Supplementary Note: Stepwise replacements in a nanobody against a DUF4864 domain-containing protein

Target, a DUF4864 domain-containing protein from Alphaproteobacteria: MQKINSFLKYSLIILFLSFKVEASVLSDKDEGDIINVVKLQLEAFQQDDFETAYSFASPIIKQIFKNADEFKRMVKSGYQAVYRPKSVNFGPVELIDGVPVLIVYLVDPDGIFVTATYTMQKQDNGEWLINGCILNKAVSDEI
Starting nanobody: QVQLQESGGGLVQAGGSLRLSCAASGNTLFIAEMGWYRQAPGKEREFVAAIFPGDITEYADSVKGRFTISRDNAKNTVYLQMNSLKPEDTAVYYCASIYYDYWGQGTQVTVSS

Co-folded model of the target and the binder:
């Protein structure tokens, strides 16, 4: 019994290490690249450089907003926490339902804690673009 | 995996109305950033309408004033109300989760003159 368990244990370890290295969708490089894309977009918003900010939007967004000026109006009206955050702290990159997601912890212009959850899409050329961003106030339900 | 199910398509006379529905399986994040697209035979797929957080809406110029996108978070469903339909609105209509870049299978809308 111990002999069989030891043999299976070694085989499983080899298979897991091999599959993890070959099958990884999100490497440490992918995580770094994803964080950098969002960081650069946030910096572009700070500079009111909407051409650069728009360049990080994925094709599905660019089908809706035909140019940077249309994108600008949407961001300024609905996404104030990422347009003018008082602070930015990058959280983890995770796979949620097979989709790469970056979590960013923000303080909005009114001093409210906000979690921004970005979905990311890898392009055929290997570059990362932003599909969407959901903003949720980080409010405790404890009263 | 997210599943998007369109319904409400069909045949309607010009000047008529239809309401399309897109039900999403999963949490409300799937409908937080949603769009409708359409594809007529021999044409490229085109944007129709989108809804974003805060109920911010965007419309293609060709449907502005006739179509209304809305959502019901309790039902995890997005709607497209299509009024004053024209023969050129004939297409397969797709809902999409913009946030996830996931697409439904489409529903046929046919507007007869």
């Amino acid at each position: 019994m111990q002999k069989i368990n030891s043999f299976l244990k070694y085989s499983l370890i080899i298979l897991f290490l091999s599959f993890k290295v070959e099958a990884s969708v999100l490497s440490d490089k992918d995580e770094g690249d994803i964080i950098n894309v969002v960081k650069l977009q946030l910096e572009a918003f700070q500079q009111d450089d909407f051409e650069t900010a728009y360049s990080f939007a994925s094709p599905i967004i660019k089908q809706i907003f035909k140019n940077a000026d249309e994108f600008k109006r949407m961001v300024k009206s609905g996404y104030q926490a990422v347009y003018r955050p008082k602070s930015v702290n990058f959280g983890p990159v995770e796979l949620i339902d097979g989709v790469p997601v970056l979590i960013v912890y923000l303080v909005d212009p009114d001093g409210i804690f906000v979690t921004a959850t970005y979905t990311m899409q890898k392009q055929d050329n290997g570059e990362w673009l932003i599909n969407g961003c959901i903003l949720n106030k980080a409010v405790s339900d404890e009263i | 995996q997210v599943q998007l199910q369109e319904s409400g398509g069909g045949l309607v006379q010009a000047g008529g109305s239809l309401r399309l529905s897109c039900a999403a399986s999963g949490n409300t994040l799937f409908i937080a950033e949603m769009g409708w697209y359409r594809q007529a035979p021999g044409k490229e797929r085109e944007f129709v309408a989108a809804i974003f957080p805060g109920d911010i809406t965007e419309y293609a110029d060709s449907v502005k004033g006739r179509f209304t996108i809305s959502r019901d978070n309790a039902k995890n469903t997005v709607y497209l109300q299509m009024n004053s339909l024209k023969p050129e609105d004939t297409a397969v209509y797709y809902c999409a989760s913009i946030y996830y870049d996931y697409w439904g299978q489409g529903t046929q809308v046919t507007v007869s003159s």

Residues are numbered sequentially along each chain shown. The nanobody sits on a surface of the target built from helices, strands and loops. Its greasy part includes I60, I61, I64, F65, M74, I96, V99 and I134, while E70, Y79, D97, T119 and N131 offer polar partners. In the starting model, CDR2 lies over I64, F65, S77 and Y79, CDR3 runs along the strands from V99 to I134, and E33 in CDR1 reaches Y79 and C133. No measurement supports the structures or the binding outcomes below; all are computed. Each variant is compared with the incumbent, the best design so far, which at first is the starting nanobody.

1. The first variant combines E58N in CDR2 with Y99A and Y100F in CDR3. E58 rests against I64 and F65. Y99 covers T117, T119 and G132 to I134, with a side-chain hydrogen bond to the T117 backbone and a backbone bond to T119. Y100 lies on V99 and T119. Together the replacements are predicted to be beneficial, and the variant becomes the incumbent. N58 now hydrogen-bonds to E70 and to the I64 backbone, A99 keeps a backbone bond to T119 and adds one to N131, and F100 also reaches I96. One likely contribution is charge: the acidic E58 would be poorly suited to a neighbor like E70, whereas asparagine is neutral.

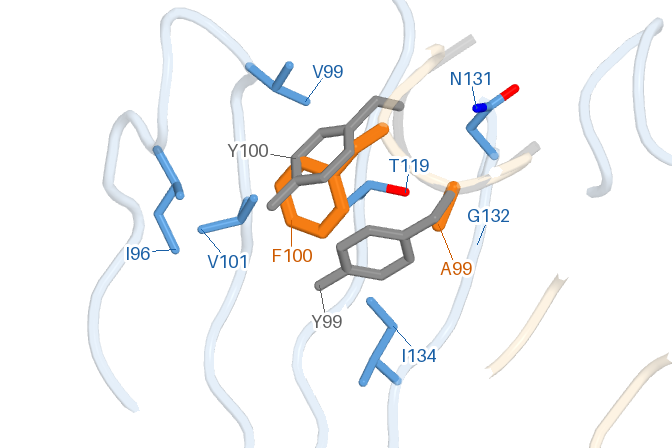
Close-up of Y99A and Y100F near target residues I96, V99, T119, N131 and I134, with the old side chain in gray, the new one in orange and the target's residues in blue. The close-ups each come from a single predicted structure, whose polar contacts are dashed; the text follows the consensus of the predictions, so the two can differ.

2. The next variant carries P53A and I56V, both in CDR2. P53 touches G78 and Y79, and I56 lies against M74 and S77. The calculation favors this pair, which is carried forward into the incumbent. A53 still meets Y79 and gains a backbone hydrogen bond to it, while V56 keeps both of its contacts. The new bond may help, since proline's ring restricts what its backbone can offer, but the two replacements are not separated.

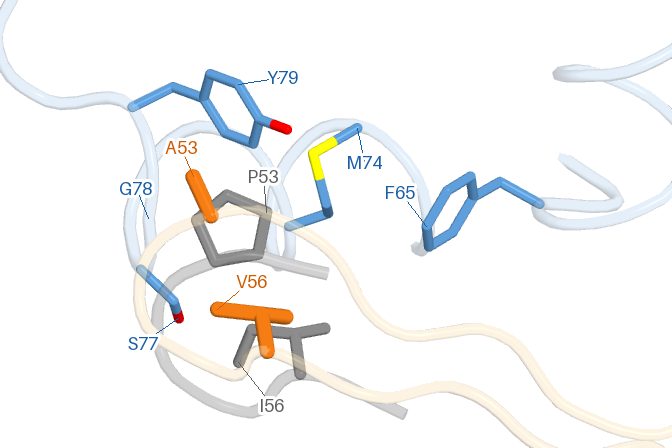
Close-up of I56V and P53A near target residues M74, S77, G78 and Y79.

3. This variant joins I31R in CDR1, N58Q in CDR2 and D101G in CDR3. I31 has no steady contact with the target. N58 bonds to E70 and to the I64 backbone and touches F65, while D101 only grazes I60, Q121 and N131. The trio is a better predicted binder than the incumbent and replaces it. Q58 retains both hydrogen bonds and lies against I64 as well as F65; neither R31 nor G101 makes a steady contact. Glutamine's extra length plausibly helps it cover more surface, though the share owed to each replacement is unknown.

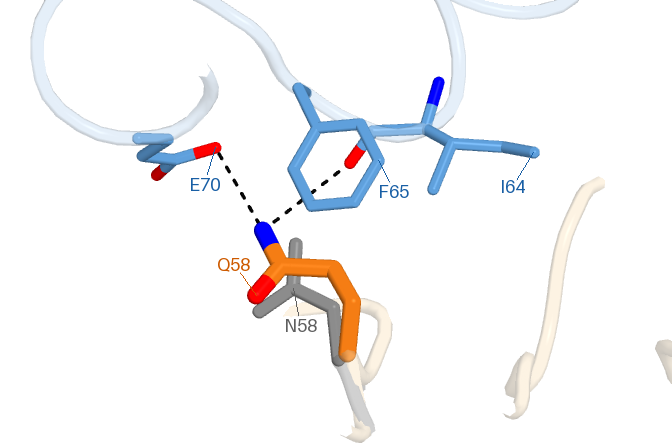
Close-up of N58Q near target residues I64, F65 and E70.

4. F52V in CDR2 is paired with A99S in CDR3. F52 spans I64, F65 and Y79, and A99 makes backbone bonds to T119 and N131. The outcome is predicted to be neutral, so the incumbent stands. V52 touches only Y79, while S99 keeps both backbone bonds and adds contact with T119. Valine's smaller size explains the lost coverage, and gains elsewhere, such as F30 on I96, may offset it.

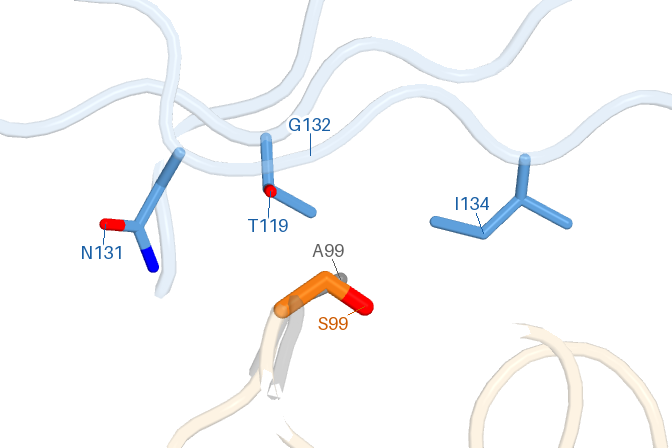
Close-up of A99S near target residues T119, N131, G132 and I134.

5. Here E33V in CDR1, G54Y in CDR2 and Y102S in CDR3 are made together. E33 hydrogen-bonds to Y79 and to the C133 backbone, G54 lies at the edge near G78, and Y102 bonds to D97. The variant is predicted to be strongly deleterious and is dropped. V33 makes only slight contact with Y79, C133 and I134, Y54 is equally marginal, and S102 touches nothing steadily. Valine cannot replace glutamate's hydrogen bonds, which probably accounts for part of the loss.

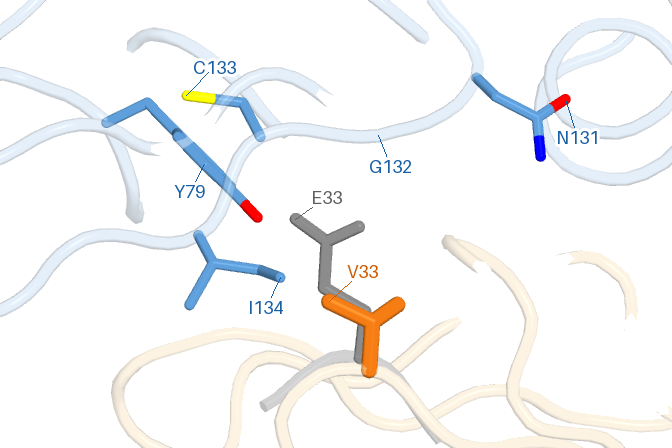
Close-up of E33V near target residues Y79, G132, C133 and I134.

6. L29Q in CDR1 is combined with A50Y and F52Y in CDR2. L29 rests on I134, A50 on I64, and F52 on I64, F65 and Y79. The calculation disfavors the set, and the incumbent is kept. Q29 hardly meets I134, Y50 still touches I64, and Y52 adds M74 to the phenylalanine's contacts. Yet E33 loses its bond to the C133 backbone and A53 its backbone bond to Y79. The added bulk in CDR2 may disturb these neighbors.

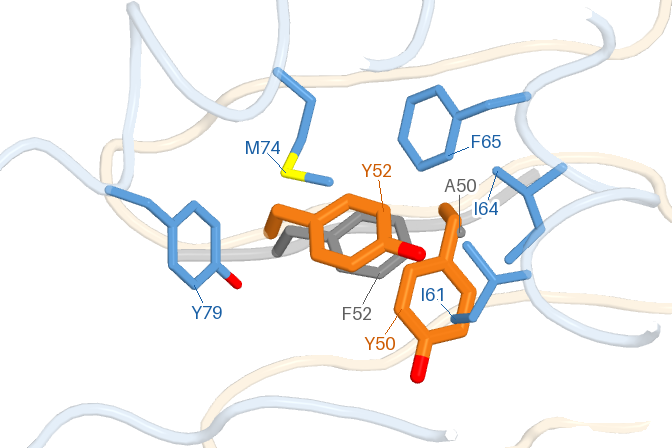
Close-up of F52Y and A50Y near target residues I64, F65, M74 and Y79.

7. A53G, A99V and Y102F are tried at once. A53 touches Y79 and bonds to it through its backbone, A99 holds T119 and N131 through backbone bonds, and Y102 bonds to D97. This variant is a far poorer predicted binder, so nothing is carried forward. G53 keeps only the backbone bond, V99 swaps its backbone bonds for side-chain contact with T119, N131 and G132, and F102 merely brushes D97. The greasy contacts gained probably do not repay the hydrogen bonds lost.

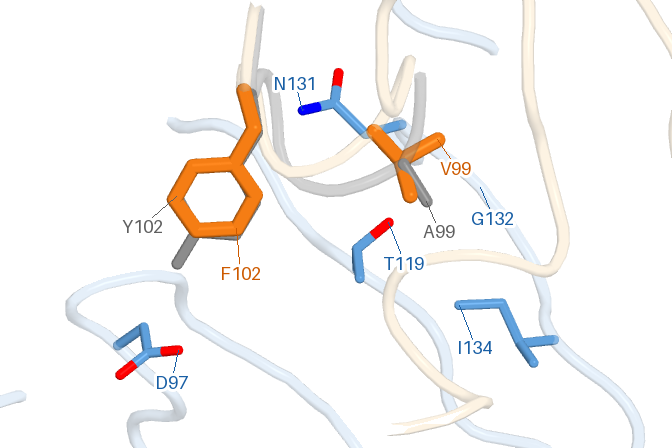
Close-up of A99V and Y102F near target residues D97, T119, N131 and G132.

8. F52M in CDR2 is joined by I98T and Y102L in CDR3. F52 covers I64, F65 and Y79; I98 touches I64 and makes a backbone bond to N131; Y102 bonds to D97. The combination is predicted to diminish binding severely, and the incumbent remains. The modelled pose shifts. M52 meets F65 and M74, T98 moves to I60 while keeping its backbone bond, and L102 has no steady contact. Leucine cannot form tyrosine's hydrogen bond to D97, one plausible cause among several.

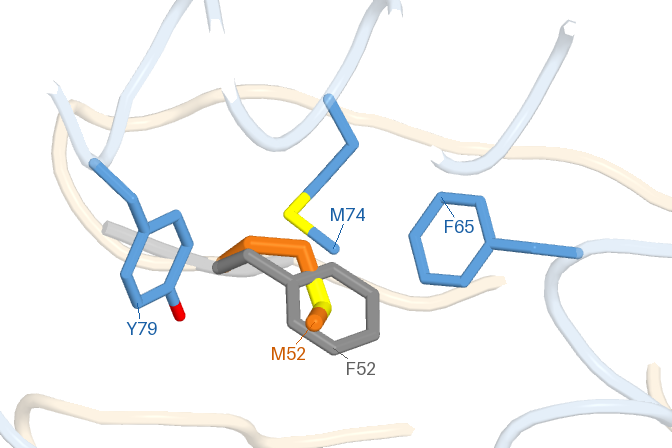
Close-up of F52M near target residues F65, M74 and Y79, with the old binder laid onto the new pose.

9. E33A, V56P and I98L form this variant. E33 bonds to Y79 and the C133 backbone, V56 lies on M74 and S77, and I98 touches I64 and bonds to N131 through its backbone. The prediction is again strongly deleterious, and the replacements are discarded. A33 and P56 make no steady contact, while L98 preserves both interactions of I98. Alanine's lack of a polar side chain likely matters at position 33, but the effect of P56 cannot be separated from it.

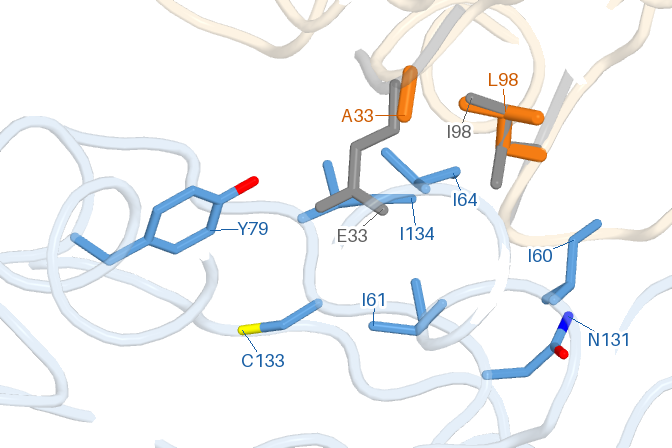
Close-up of I98L and E33A near target residues I64, Y79, N131 and C133.

10. Two CDR2 residues change, through V56N and Q58M. V56 rests on M74 and S77; Q58 touches I64 and F65 and hydrogen-bonds to E70 and the I64 backbone. The pair is predicted to be deleterious, leaving the incumbent in place. N56 keeps M74 and gains a hydrogen bond to S77, whereas M58 touches I64, F65, E70 and M74 without any hydrogen bond. Methionine's nonpolar side chain is a poor match for the charge of E70, a likely reason for the decline.

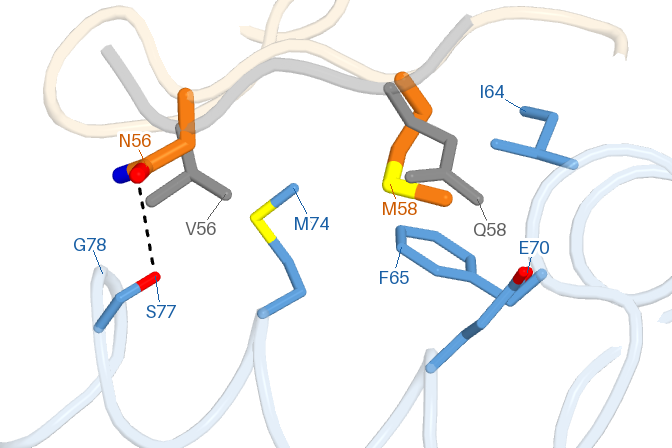
Close-up of Q58M and V56N near target residues I64, F65, E70, M74 and S77.

11. G54S and Y102F are made together. G54 just grazes G78, and Y102 hydrogen-bonds to D97. The result is a poorer predicted binder, and the incumbent stays. S54 is as peripheral as the glycine, while F102 turns to V99 and gives up the bond to D97. Phenylalanine lacks the hydroxyl that tyrosine can use here, which may explain the drop, though A53 also loses its backbone bond to Y79.

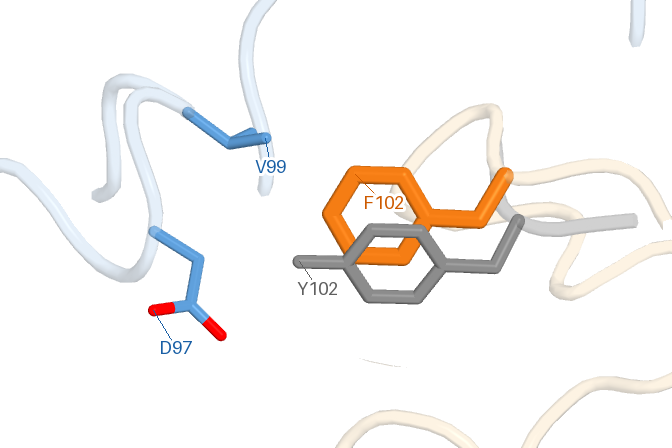
Close-up of Y102F near target residues D97 and V99.

12. This variant contains L29I, V56I and A99S. L29 lies on I134, V56 on M74 and S77, and A99 makes its backbone bonds to T119 and N131. Taken together, the replacements are disfavored by the calculation and are not kept. I29 holds I134 and adds T117, I56 retains both valine contacts, and S99 keeps its bonds while touching T119. The contacts do not explain this decline.

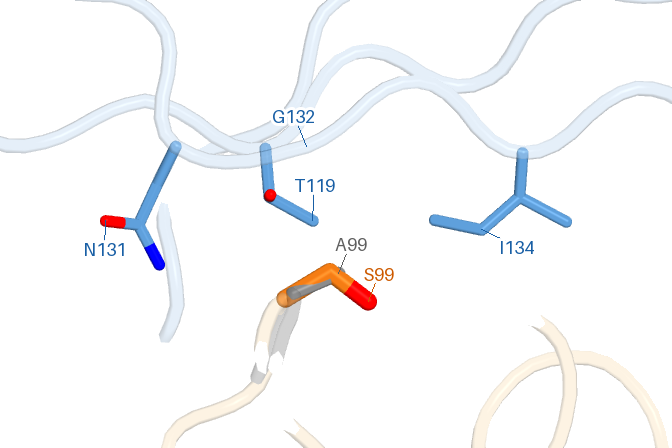
Close-up of A99S near target residues T119, N131, G132 and I134.

13. E33T is paired with G54S. E33 supplies the hydrogen bonds to Y79 and the C133 backbone, and G54 sits loosely by G78. Binding is predicted to diminish greatly, so the incumbent is unchanged. S54 now rests on G78, but T33 makes no steady contact, and F52 and A53 lose their contacts with Y79. Threonine is polar but shorter than glutamate, and probably falls short of the same partners.

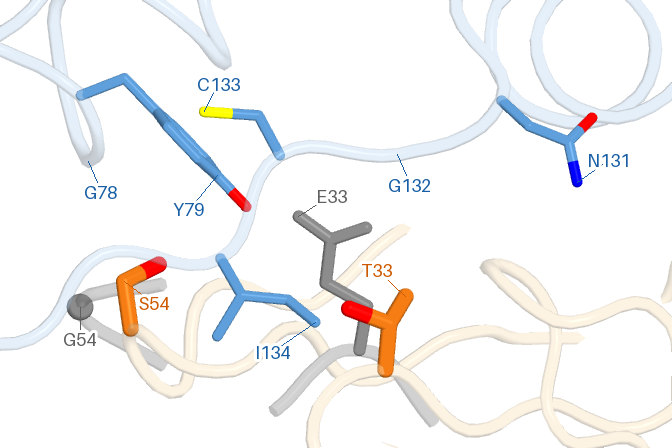
Close-up of E33T and G54S near target residues G78, Y79, G132 and C133.

14. E33Q, Q58L and F100V span all three CDRs. E33 bonds to Y79 and the C133 backbone, Q58 to E70 and the I64 backbone, and F100 lies across I96, V99 and T119. The calculation strongly disfavors the set, which is abandoned. The pose shifts: Q33 keeps only the Y79 bond, L58 touches F65 alone, and V100 reaches just V99. Loss of polar groups at position 58 and of size at position 100 may both contribute.

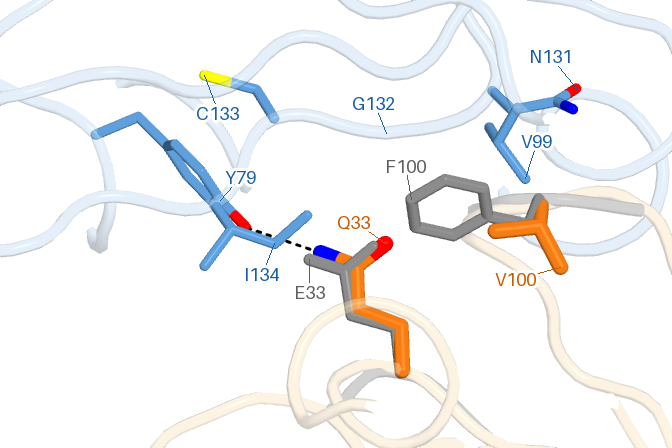
Close-up of E33Q and F100V near target residues Y79, V99 and C133, with the old binder laid onto the new pose.

15. I98S and F100I alter neighboring parts of CDR3. I98 touches I64 and bonds to N131 through its backbone, while F100 covers I96, V99 and T119. The pair is predicted to be strongly deleterious, and the incumbent holds. S98 meets I60 but loses the backbone bond, and I100 only skims V99, T119 and I134. E33 also loses both of its hydrogen bonds. Smaller side chains at two greasy contacts probably loosen this region.

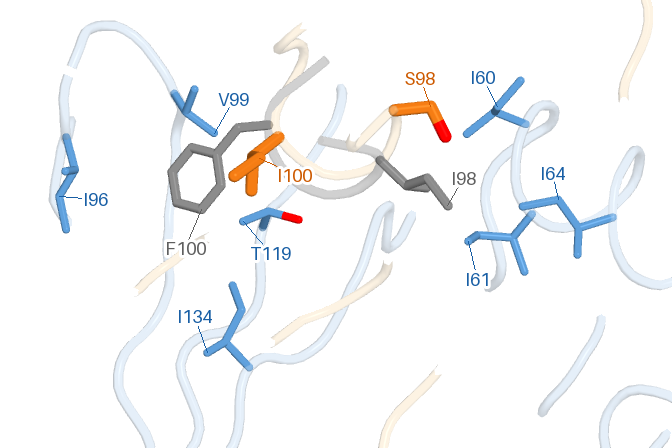
Close-up of I98S and F100I near target residues I60, I64, I96, V99 and T119.

The overall best is therefore the design from paragraph 3, which differs from the start by I31R, P53A, I56V, E58Q, Y99A, Y100F and D101G and is a far better predicted binder: QVQLQESGGGLVQAGGSLRLSCAASGNTLFRAEMGWYRQAPGKEREFVAAIFAGDVTQYADSVKGRFTISRDNAKNTVYLQMNSLKPEDTAVYYCASIAFGYWGQGTQVTVSS

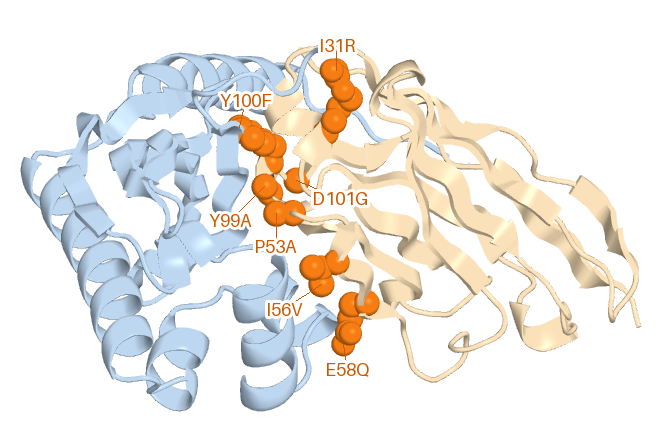
The whole final complex, with the target in pale blue, the binder in pale orange and the side chains that differ from the start as orange spheres.

What the predictions favor on this target is a greasy core framed by a few well-placed polar contacts. In CDR1, they favor glutamate at 33, facing Y79 and C133: valine, alanine, threonine and glutamine all appear in strongly disfavored variants, though always with other replacements. In CDR2, position 58 favors a neutral side chain able to hydrogen-bond beside E70; glutamine does this, while methionine and leucine do not. Small alanine suits position 53 against Y79, and valine suits 56 against M74 and S77, where isoleucine, asparagine and proline all accompany declines. Phenylalanine at 52 covers I64 and F65, but the neutral result with valine means it may not be essential.

In CDR3, the predictions favor isoleucine at 98 and a flat aromatic at 100, set against I96 and V99, over the smaller aliphatic residues tried. Position 99 favors a small residue that leaves the backbone free to bond T119 and N131; serine keeps those bonds, with mixed outcomes. Tyrosine at 102 pairs with D97, and no variant lacking its hydroxyl does well. The main things to avoid are losing polar groups at 33, 58 or 102 and adding bulk at 50 or 99. Because every variant combines replacements, these remain predicted tendencies, not isolated effects.